Designing a minibinder against an Oceanicaulis transcriptional regulator

Target, an Oceanicaulis transcriptional regulator or possibly one domain of it: MTQPAEAFRHPDRLKLCAFLSPLEEADFQSLKDFVGVSDALMSKHLKALESLGLVKTEKRKHEGRQRTWVSLTREGRAALTDHINHLKSLIDMAGS

Starting minibinder, 94 residues: GIKFREKYAKKYEKAVKKIIKKYLKNPEKFAEALSELFKSSDEDVAFLLGFSFYVEFLLKGEVKEGKISKKKYKKFLKALEKVREKILKKEKKQ

Predicted starting complex, target first:
């Protein structure tokens, strides 16, 4: 099992990355509201995912305020798809 | 803020919002409509799962606005899990 697959075993991290897949980017607050976790826990998730190269964060000023924007990297998209295909394979074996 | 990757991703956003508004009283018909939308899509599994979670987020908003009860929300979540199962079982050669 690879390091990216291990990260996706965290339900919040899998949910976060799946949510990002149809998006170019989303800001920190939108992701936090979606996943329903504290600032501290969301930051921990993003730091873990970024350290694996699965997401990228960028701080940008907007109307005098600094916002953290998050996007899924090309590597992150590939790893997510591989993980989901692996899950589909397991479900097919169990359901058949 | 949310920024969709492609203009047709906004098309799916519109479609899921319409489905939610139309079937807010009927979780089974909601799940049928959403499954048909995703079944006919040529998007990959990660994209479809992402939109299913976005639908969950929108339903959470309906609870906060008092438009559905927490009990009904749980029924929608169970129906949505069936949609996700269909996404994961969907045979796609892309």
């Amino acid at each position: 099992m690879t390091q990216p697959a291990e990260a996706f075993r965290h339900p919040d991290r899998l949910k976060l990355c799946a949510f990002l897949s149809p998006l170019e980017e989303a800001d920190f607050q939108s992701l936090k509201d979606f996943v329903g976790v504290s600032d501290a826990l969301m930051s921990k998730h993003l730091k873990a995912l970024e350290s694996l190269g699965l997401v990228k964060t960028e701080k940008r000023k907007h109307e005098g305020r600094q916002r953290t924007w998050v996007s899924l990297t090309r590597e992150g998209r590939a790893a997510l798809t591989d993980h989901i295909n692996h899950l589909k394979s397991l479900i097919d074996m169990a359901g058949s | 803020g949310i920024k969709f990757r492609e203009k047709y991703a906004k098309k799916y956003e519109k479609a899921v919002k319409k489905i939610i508004k139309k079937y807010l009283k009927n979780p089974e018909k909601f799940a049928e409509a959403l499954s048909e939308l995703f079944k006919s899509s040529d998007e990959d599994v990660a994209f479809l799962l992402g939109f299913s979670f976005y639908v969950e987020f929108l339903l959470k908003g309906e609870v906060k606005e008092g438009k559905i009860s927490k009990k009904k929300y749980k029924k929608f979540l169970k129906a949505l899990e069936k949609v996700r199962e269909k996404i994961l079982k969907k045979e796609k050669k892309q």

The site combines an exposed strand with a largely hydrophobic helical surface. The binder's N-terminal segment pairs, backbone to backbone, with the target from Pro22 to Asp27. Its third helix lies across target Ala18, Phe19, Pro22, Phe34, Leu80 and Ile84, and its fourth reaches target Lys88. All structures and effects on binding here are computed, so they are presumably sensible estimates, but none has been measured.

Each variant makes one or more swaps in the current lead, the best binder so far, which at first is the starting design.

1. Binder Ile87, in the fourth helix, has no steady contact with the target. What does Ile87Leu do? Prediction: The swap is predicted to be tolerated, with no clear gain, so the current lead stays. Leu87 only grazes target Lys88, while binder Val45 gains contact with Lys88 and binder Lys90 with target Asp92. Exchanging similar side chains at the margin probably matters little.

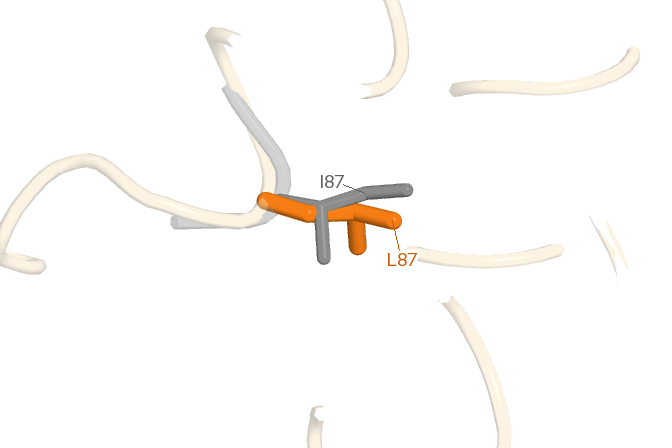
Ile87Leu, with the old side chain gray and the new one orange; target residues, blue in other close-ups, are too distant to be drawn. Dashes in these pictures mark polar contacts in a single prediction; the text goes by what most predictions agree on, which may be fewer bonds.

2. Next door, binder Leu88 rests against target Lys88. How does Leu88His fare? Prediction: The modelled interface deteriorates. Histidine scarcely reaches Lys88, and although binder Phe4 gains target Pro22, binder Leu49 and Tyr54 lose target Ile84 and Phe19, respectively. A polar ring may suit the lysine's hydrocarbon stem less well than leucine does.

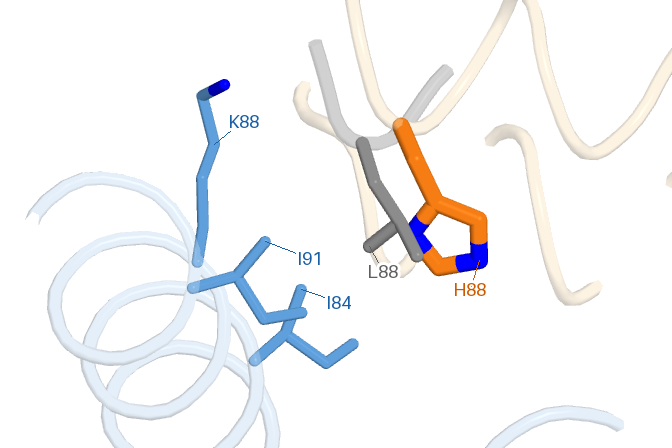
Leu88His beside target Ile84, Lys88 and Ile91.

3. Binder Gly50, in the third helix, lightly brushes target Ala18, Phe19, Ser21 and Pro22. What follows from Gly50Thr? Prediction: It is predicted to impair binding severely, and the binder can no longer be placed reliably on the target. The helix probably sits so close here that a branched side chain has no room.

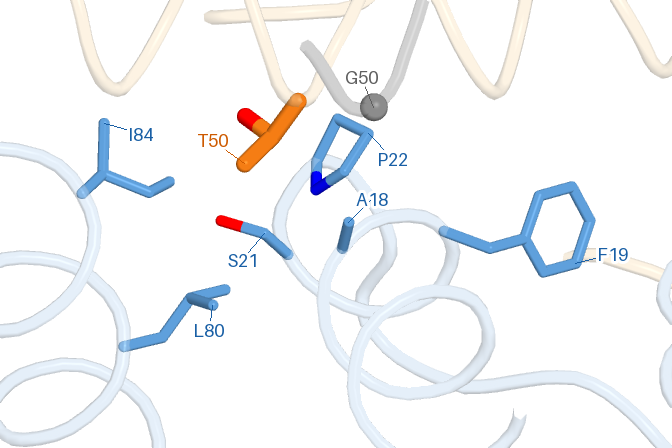
Gly50Thr among target Ala18, Phe19, Ser21 and Pro22.

4. Binder Phe47 and Tyr54, in the third helix, meet target Pro22 and Phe19, respectively, and binder Leu88 meets target Lys88. What happens with Phe47Leu, Tyr54Lys and Leu88Phe together? Prediction: The combination is predicted to be damaging. Leu47 touches target Ser21 and Pro22, and Phe88 engages target Lys88 and Ile91. However, Lys54 hardly touches Phe19, and binder Ala46 loses its hydrogen bond to Ser21. Placing a charge beside the hydrophobic Phe19 is a plausible cost, though no swap is isolated.

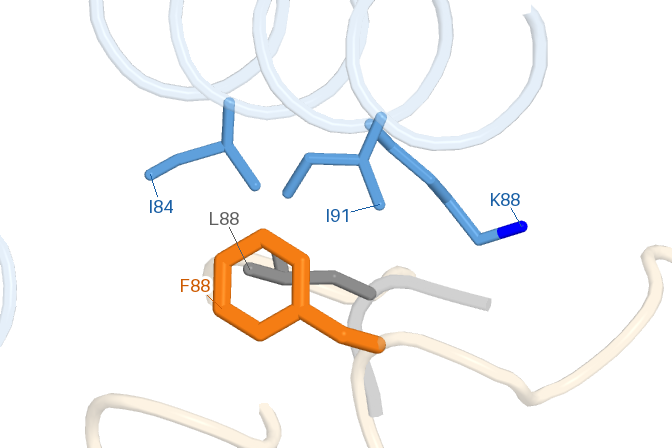
Leu88Phe with target Ile84, Lys88 and Ile91.

5. Binder Arg5, in a loop, forms a backbone hydrogen bond with target Pro22 and lies against Leu23, Glu24 and the similarly charged Arg77. Binder Gly50 skims the target around Ala18. What comes of Arg5His with Gly50Met? Prediction: The modelled interface deteriorates sharply, leaving no trustworthy bound arrangement. Given variant 3, crowding at position 50 is the likely cause, but the histidine's share is unknown.

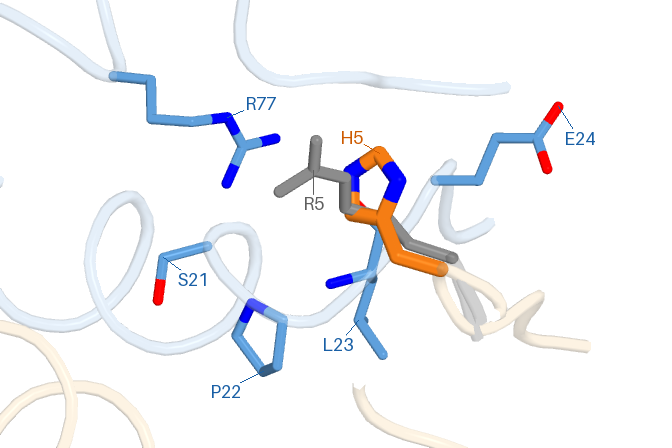
Arg5His near target Pro22, Leu23, Glu24 and Arg77.

6. Along the third helix, binder Ala46 hydrogen-bonds through its backbone to target Ser21 and touches Leu80. Binder Phe53 covers target Lys15, Ala18 and Phe34, and binder Phe57 also meets Phe34. What do Ala46Pro, Phe53Tyr and Phe57Tyr do together? Prediction: The modelled interface improves, and this variant becomes the current lead. Pro46 keeps alanine's contacts and adds target Thr81 and Ile84. Tyr53 keeps the same partners, Tyr57 adds target Phe19, and binder Lys60 hydrogen-bonds to the backbone of Phe34. Fuller packing along the helix may explain the gain, which cannot be assigned to one swap.

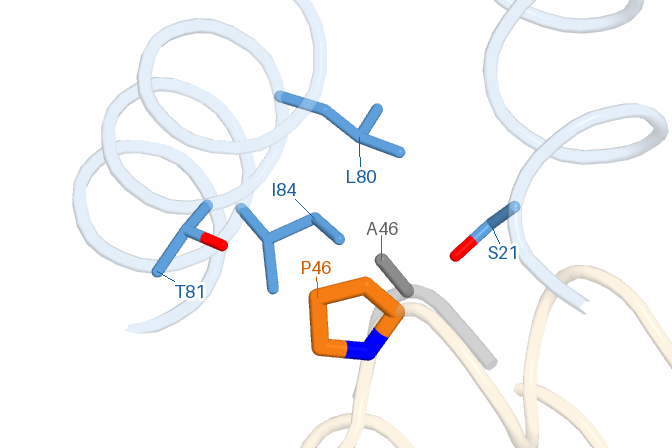
Ala46Pro with target Ser21, Leu80, Thr81 and Ile84.

7. Binder Arg5 lies along target Pro22 to Glu24, near Arg77. Binder Ala9, in the first helix, just reaches Pro22, and binder Gly50 skims target Ala18, Phe19 and Pro22. How do Arg5Asp, Ala9Phe and Gly50Phe fare? Prediction: They are predicted to be highly damaging, and no dependable complex emerges. Aspartate might in principle complement Arg77, but a bulky ring at position 50 probably overwhelms any such benefit.

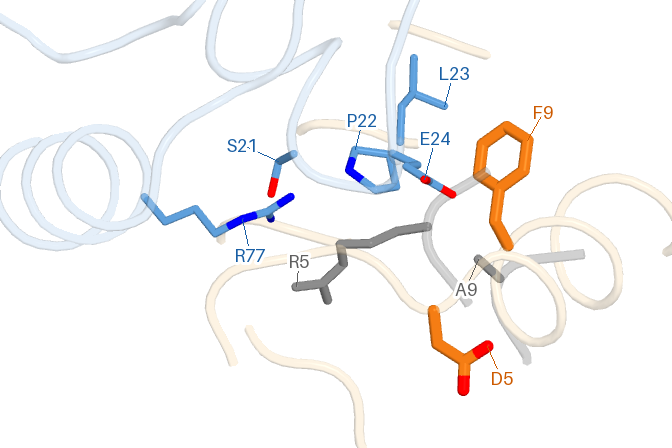
Arg5Asp and Ala9Phe with target Ser21, Pro22, Leu23, Glu24 and Arg77.

8. Binder Ile2, on the pairing strand, nestles against target Phe19, Leu23 and Ser30. What is the effect of Ile2Met? Prediction: This swap is predicted to impair binding. Methionine keeps the same partners, and only the packing of binder Lys3 against target Glu24 disappears, so the contacts explain little. Isoleucine's branched shape may support the strand better.

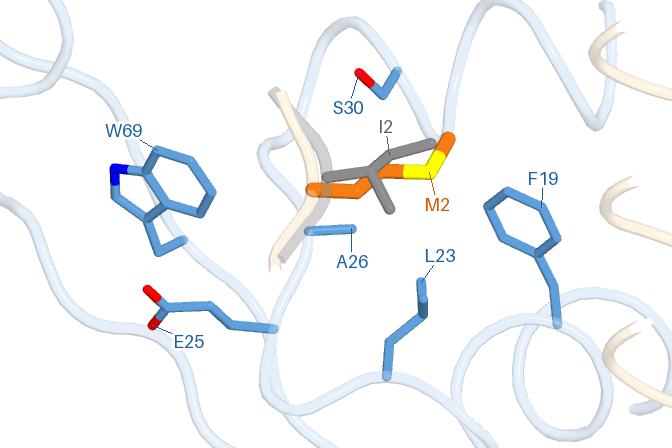
Ile2Met among target Phe19, Leu23, Ala26 and Ser30.

9. In the third helix, binder Leu49 touches target Ile84 and binder Glu56 forms a salt bridge with target Lys15. Binder Lys90, in a loop, has no steady partner. What about Leu49Gln, Glu56Leu and Lys90Gln? Prediction: The modelled interface deteriorates greatly. None of the new residues holds a steady contact, and binder Lys60 loses its bond to target Phe34. The loss of hydrophobic packing, the salt bridge or both could be responsible.

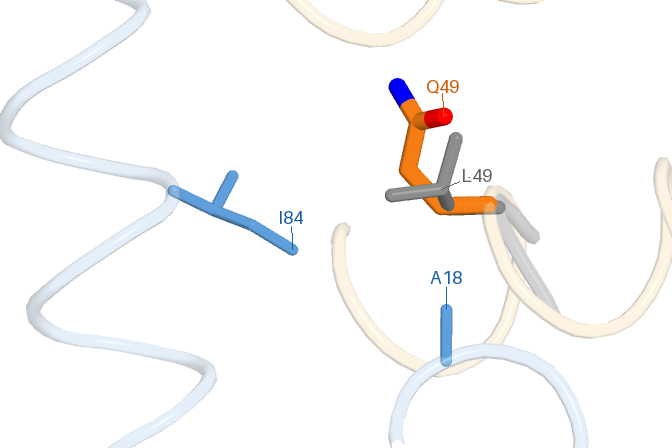
Leu49Gln beside target Ala18 and Ile84.

10. Binder Leu49 rests on target Ile84, and binder Leu88 now meets both target Lys88 and Ile91. What results from Leu49Gly with Leu88Glu? Prediction: The pair is predicted to impair binding heavily. Neither new residue keeps a steady contact, binder Val45 leaves Ile84, and binder Pro46 loses its hydrogen bond to target Ser21. This patch seems to favor hydrophobic coverage over an opposite charge near Lys88, though the two swaps cannot be separated.

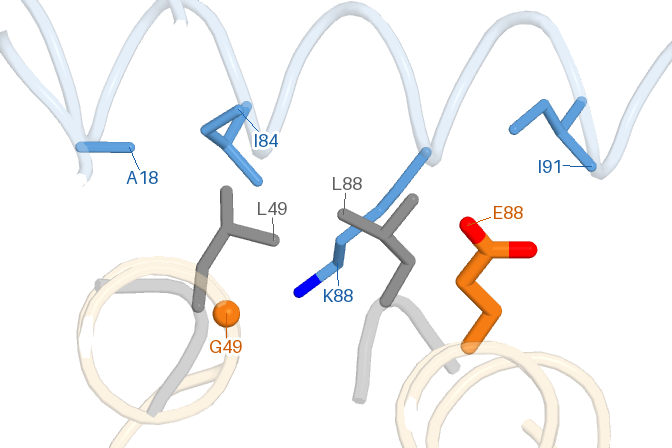
Leu88Glu and Leu49Gly with target Ala18, Ile84, Lys88 and Ile91.

11. Binder Lys90 still lacks a steady target contact. What does Lys90Gln do alone? Prediction: The modelled interface is about as good as before, and the swap is not kept. Gln90 makes a backbone hydrogen bond to target Lys88, while binder Lys3 trades packing on target Glu24 for a salt bridge with Glu25. This suggests that the damage in variant 9 comes from its other swaps.

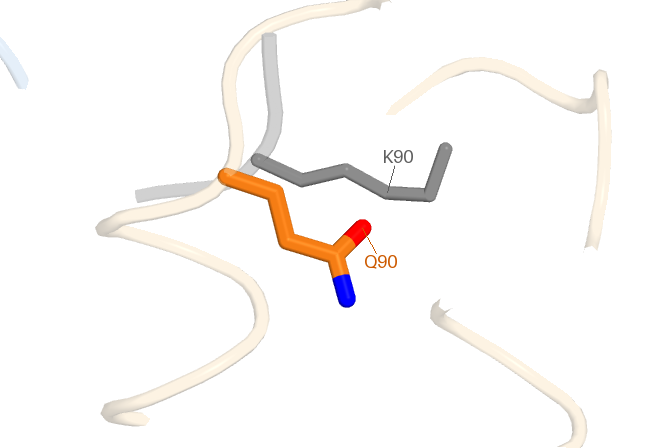
Lys90Gln, with no target residue near enough to be drawn.

12. With binder Leu88 touching target Lys88 and Ile91 in the current lead, how does Leu88His fare this time? Prediction: Again it is predicted to be damaging. Histidine makes only glancing contact with target Ile84 and Lys88. The same result in two backgrounds supports a preference for a nonpolar side chain here.

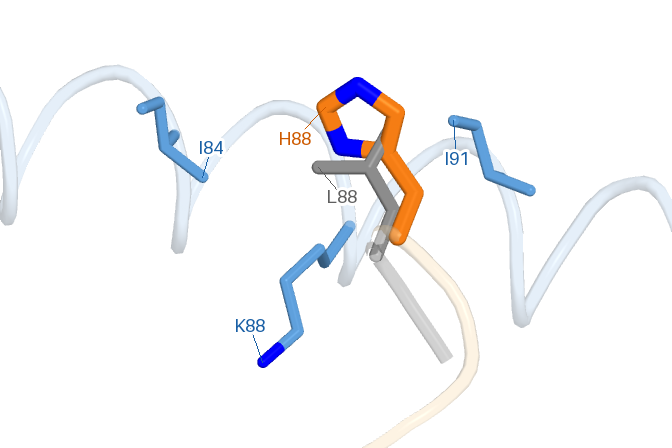
Leu88His near target Ile84, Lys88 and Ile91.

13. Binder Phe51, in the third helix, presses against target Pro22. What follows from Phe51Leu? Prediction: The swap is predicted to improve binding and joins the current lead. Leu51 itself only brushes Pro22, but binder Phe4, Tyr53 and Tyr57 gain contacts with target Pro22, Phe19 and Ser30, respectively. A smaller side chain may let the surrounding residues settle closer.

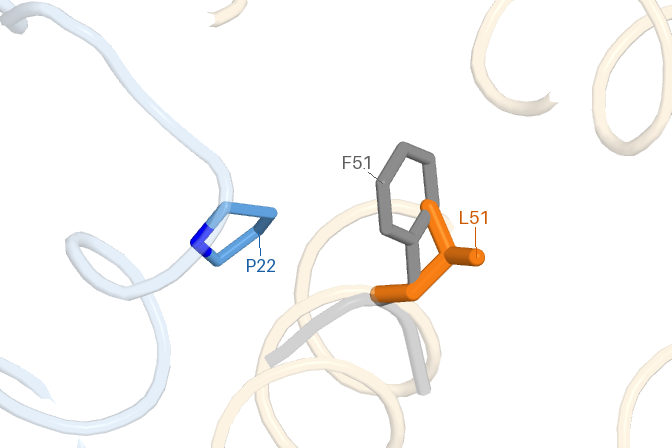
Phe51Leu beside target Pro22.

14. Binder Arg5 now hydrogen-bonds to the backbones of target Ser21 and Pro22 and lies along Pro22, Leu23 and Glu24. What does Arg5Lys change? Prediction: It is predicted to be tolerated, and the current lead stands. Lysine keeps the backbone bond to Pro22 and remains near target Arg77, but gives up the Ser21 bond and the packing on Pro22, which binder Tyr8 now touches. Backbone pairing may matter more here than arginine's particular side chain.

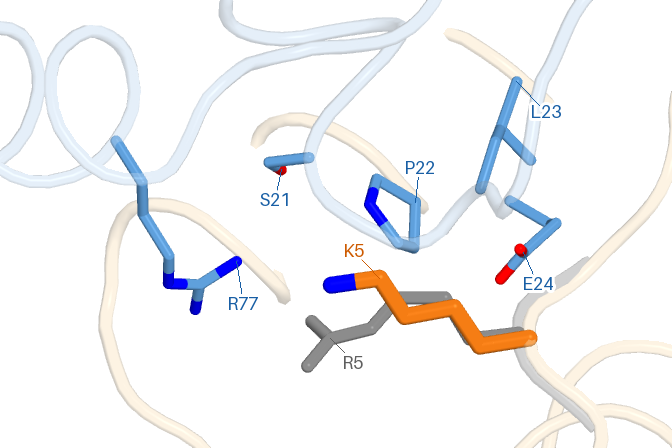
Arg5Lys with target Ser21, Pro22, Leu23, Glu24 and Arg77.

15. Binder Tyr57 spans target Phe19, Ser30 and Phe34. What happens with Tyr57Gly? Prediction: The modelled interface deteriorates drastically. Glycine has no steady contact, and binder Lys60 loses its bond to the backbone of Phe34. Removing the ring probably uncovers the target's aromatic patch, and glycine may also loosen the helix.

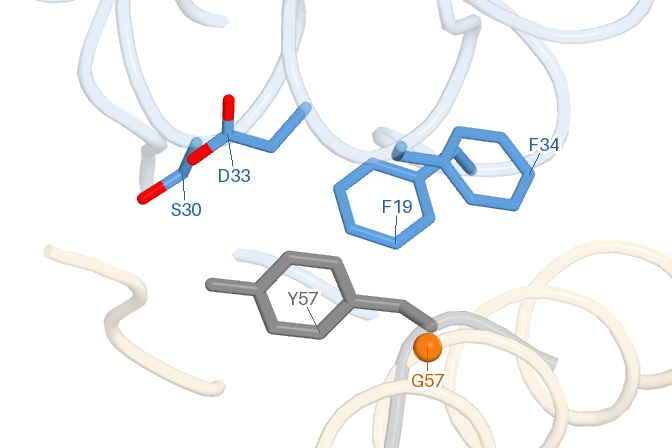
Tyr57Gly facing target Phe19, Ser30, Asp33 and Phe34.

16. Binder Gly1 makes backbone hydrogen bonds with target Asp27 and Ser30, while binder Phe4, on the strand, covers target Pro22 and Leu23. How do Gly1Ala and Phe4Ile fare? Prediction: Together they are predicted to be very damaging. Ala1 still bonds to both partners and adds target Trp69, but loses one bond to Asp27. Ile4 merely skims target Pro22 to Glu24, and binder Tyr57 leaves Ser30. Crowding at the terminus or the missing ring could each contribute.

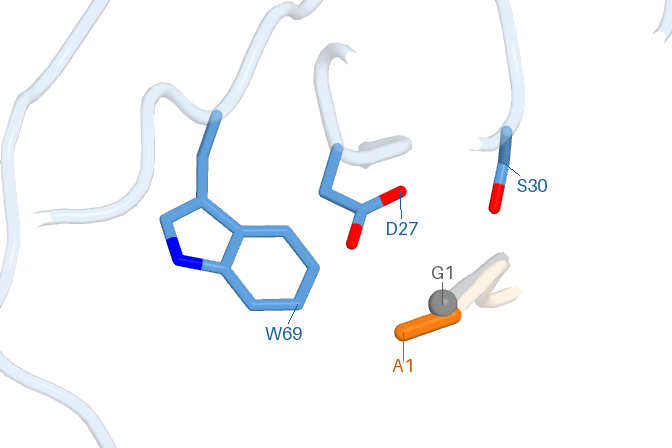
Gly1Ala with target Asp27, Ser30 and Trp69.

17. Binder Arg5 runs along target Ser21 to Glu24, and binder Tyr54 leans on target Phe19. What comes of Arg5Lys with Tyr54Val? Prediction: The pair is predicted to be advantageous, and both swaps are kept. Lys5 retains the backbone bond to target Pro22, and Val54 touches target Leu23 as well as Phe19. Binder Tyr57 gains a hydrogen bond to target Ser30, binder Ile2 shifts from Ser30 to Ala26, and binder Tyr8 replaces Phe4 against Pro22. Since Arg5Lys alone changes little, the compact, hydrophobic valine probably drives the gain, perhaps helped by the lysine.

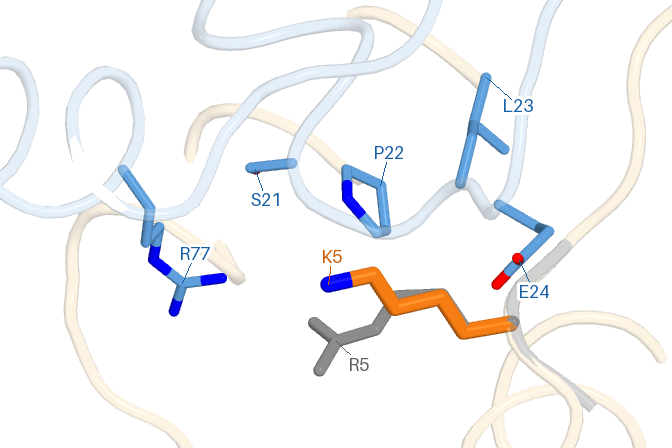
Arg5Lys alongside target Ser21, Pro22, Leu23, Glu24 and Arg77.

The best design overall is variant 17, which carries Arg5Lys, Ala46Pro, Phe51Leu, Phe53Tyr, Tyr54Val and Phe57Tyr. Its interface is modelled with confidence and is predicted to be far better than that of the starting design.

Final sequence: GIKFKEKYAKKYEKAVKKIIKKYLKNPEKFAEALSELFKSSDEDVPFLLGLSYVVEYLLKGEVKEGKISKKKYKKFLKALEKVREKILKKEKKQ

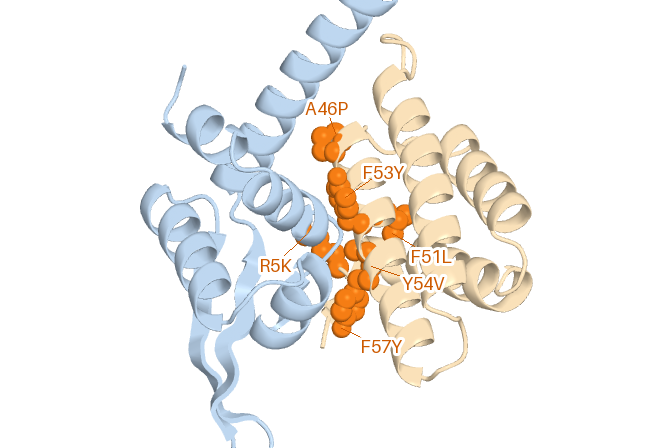
The whole final complex, with the target pale blue, the binder pale orange and the side chains that differ from the start as orange spheres.

Against this target, the predictions favor a binder whose first five residues pair with the backbone from target Pro22 to Asp27. In the binder, isoleucine is preferred to methionine at position 2, Gly1 and Phe4 are best kept (though changed only together), and position 5 accepts arginine or lysine.

On the binder's third helix, they favor close hydrophobic packing around target Phe19, Pro22, Leu23 and Phe34. That means glycine at position 50, modest nonpolar side chains at 51 and 54, and aromatic rings at 53 and 57, with the direct evidence for a ring coming from 57. Binder Val45, Pro46, Leu49 and Leu88 extend this nonpolar coverage along the target helix from Leu80 to Ile91.

The predictions argue against adding bulk at binder position 50, removing the ring at 57 or making 88 polar. On the weaker evidence of combined swaps, they also disfavor glutamine or glycine at 49 and lysine at 54. Fit appears to count for more than size, since a smaller side chain can improve the modelled interface when its neighbors gain contact.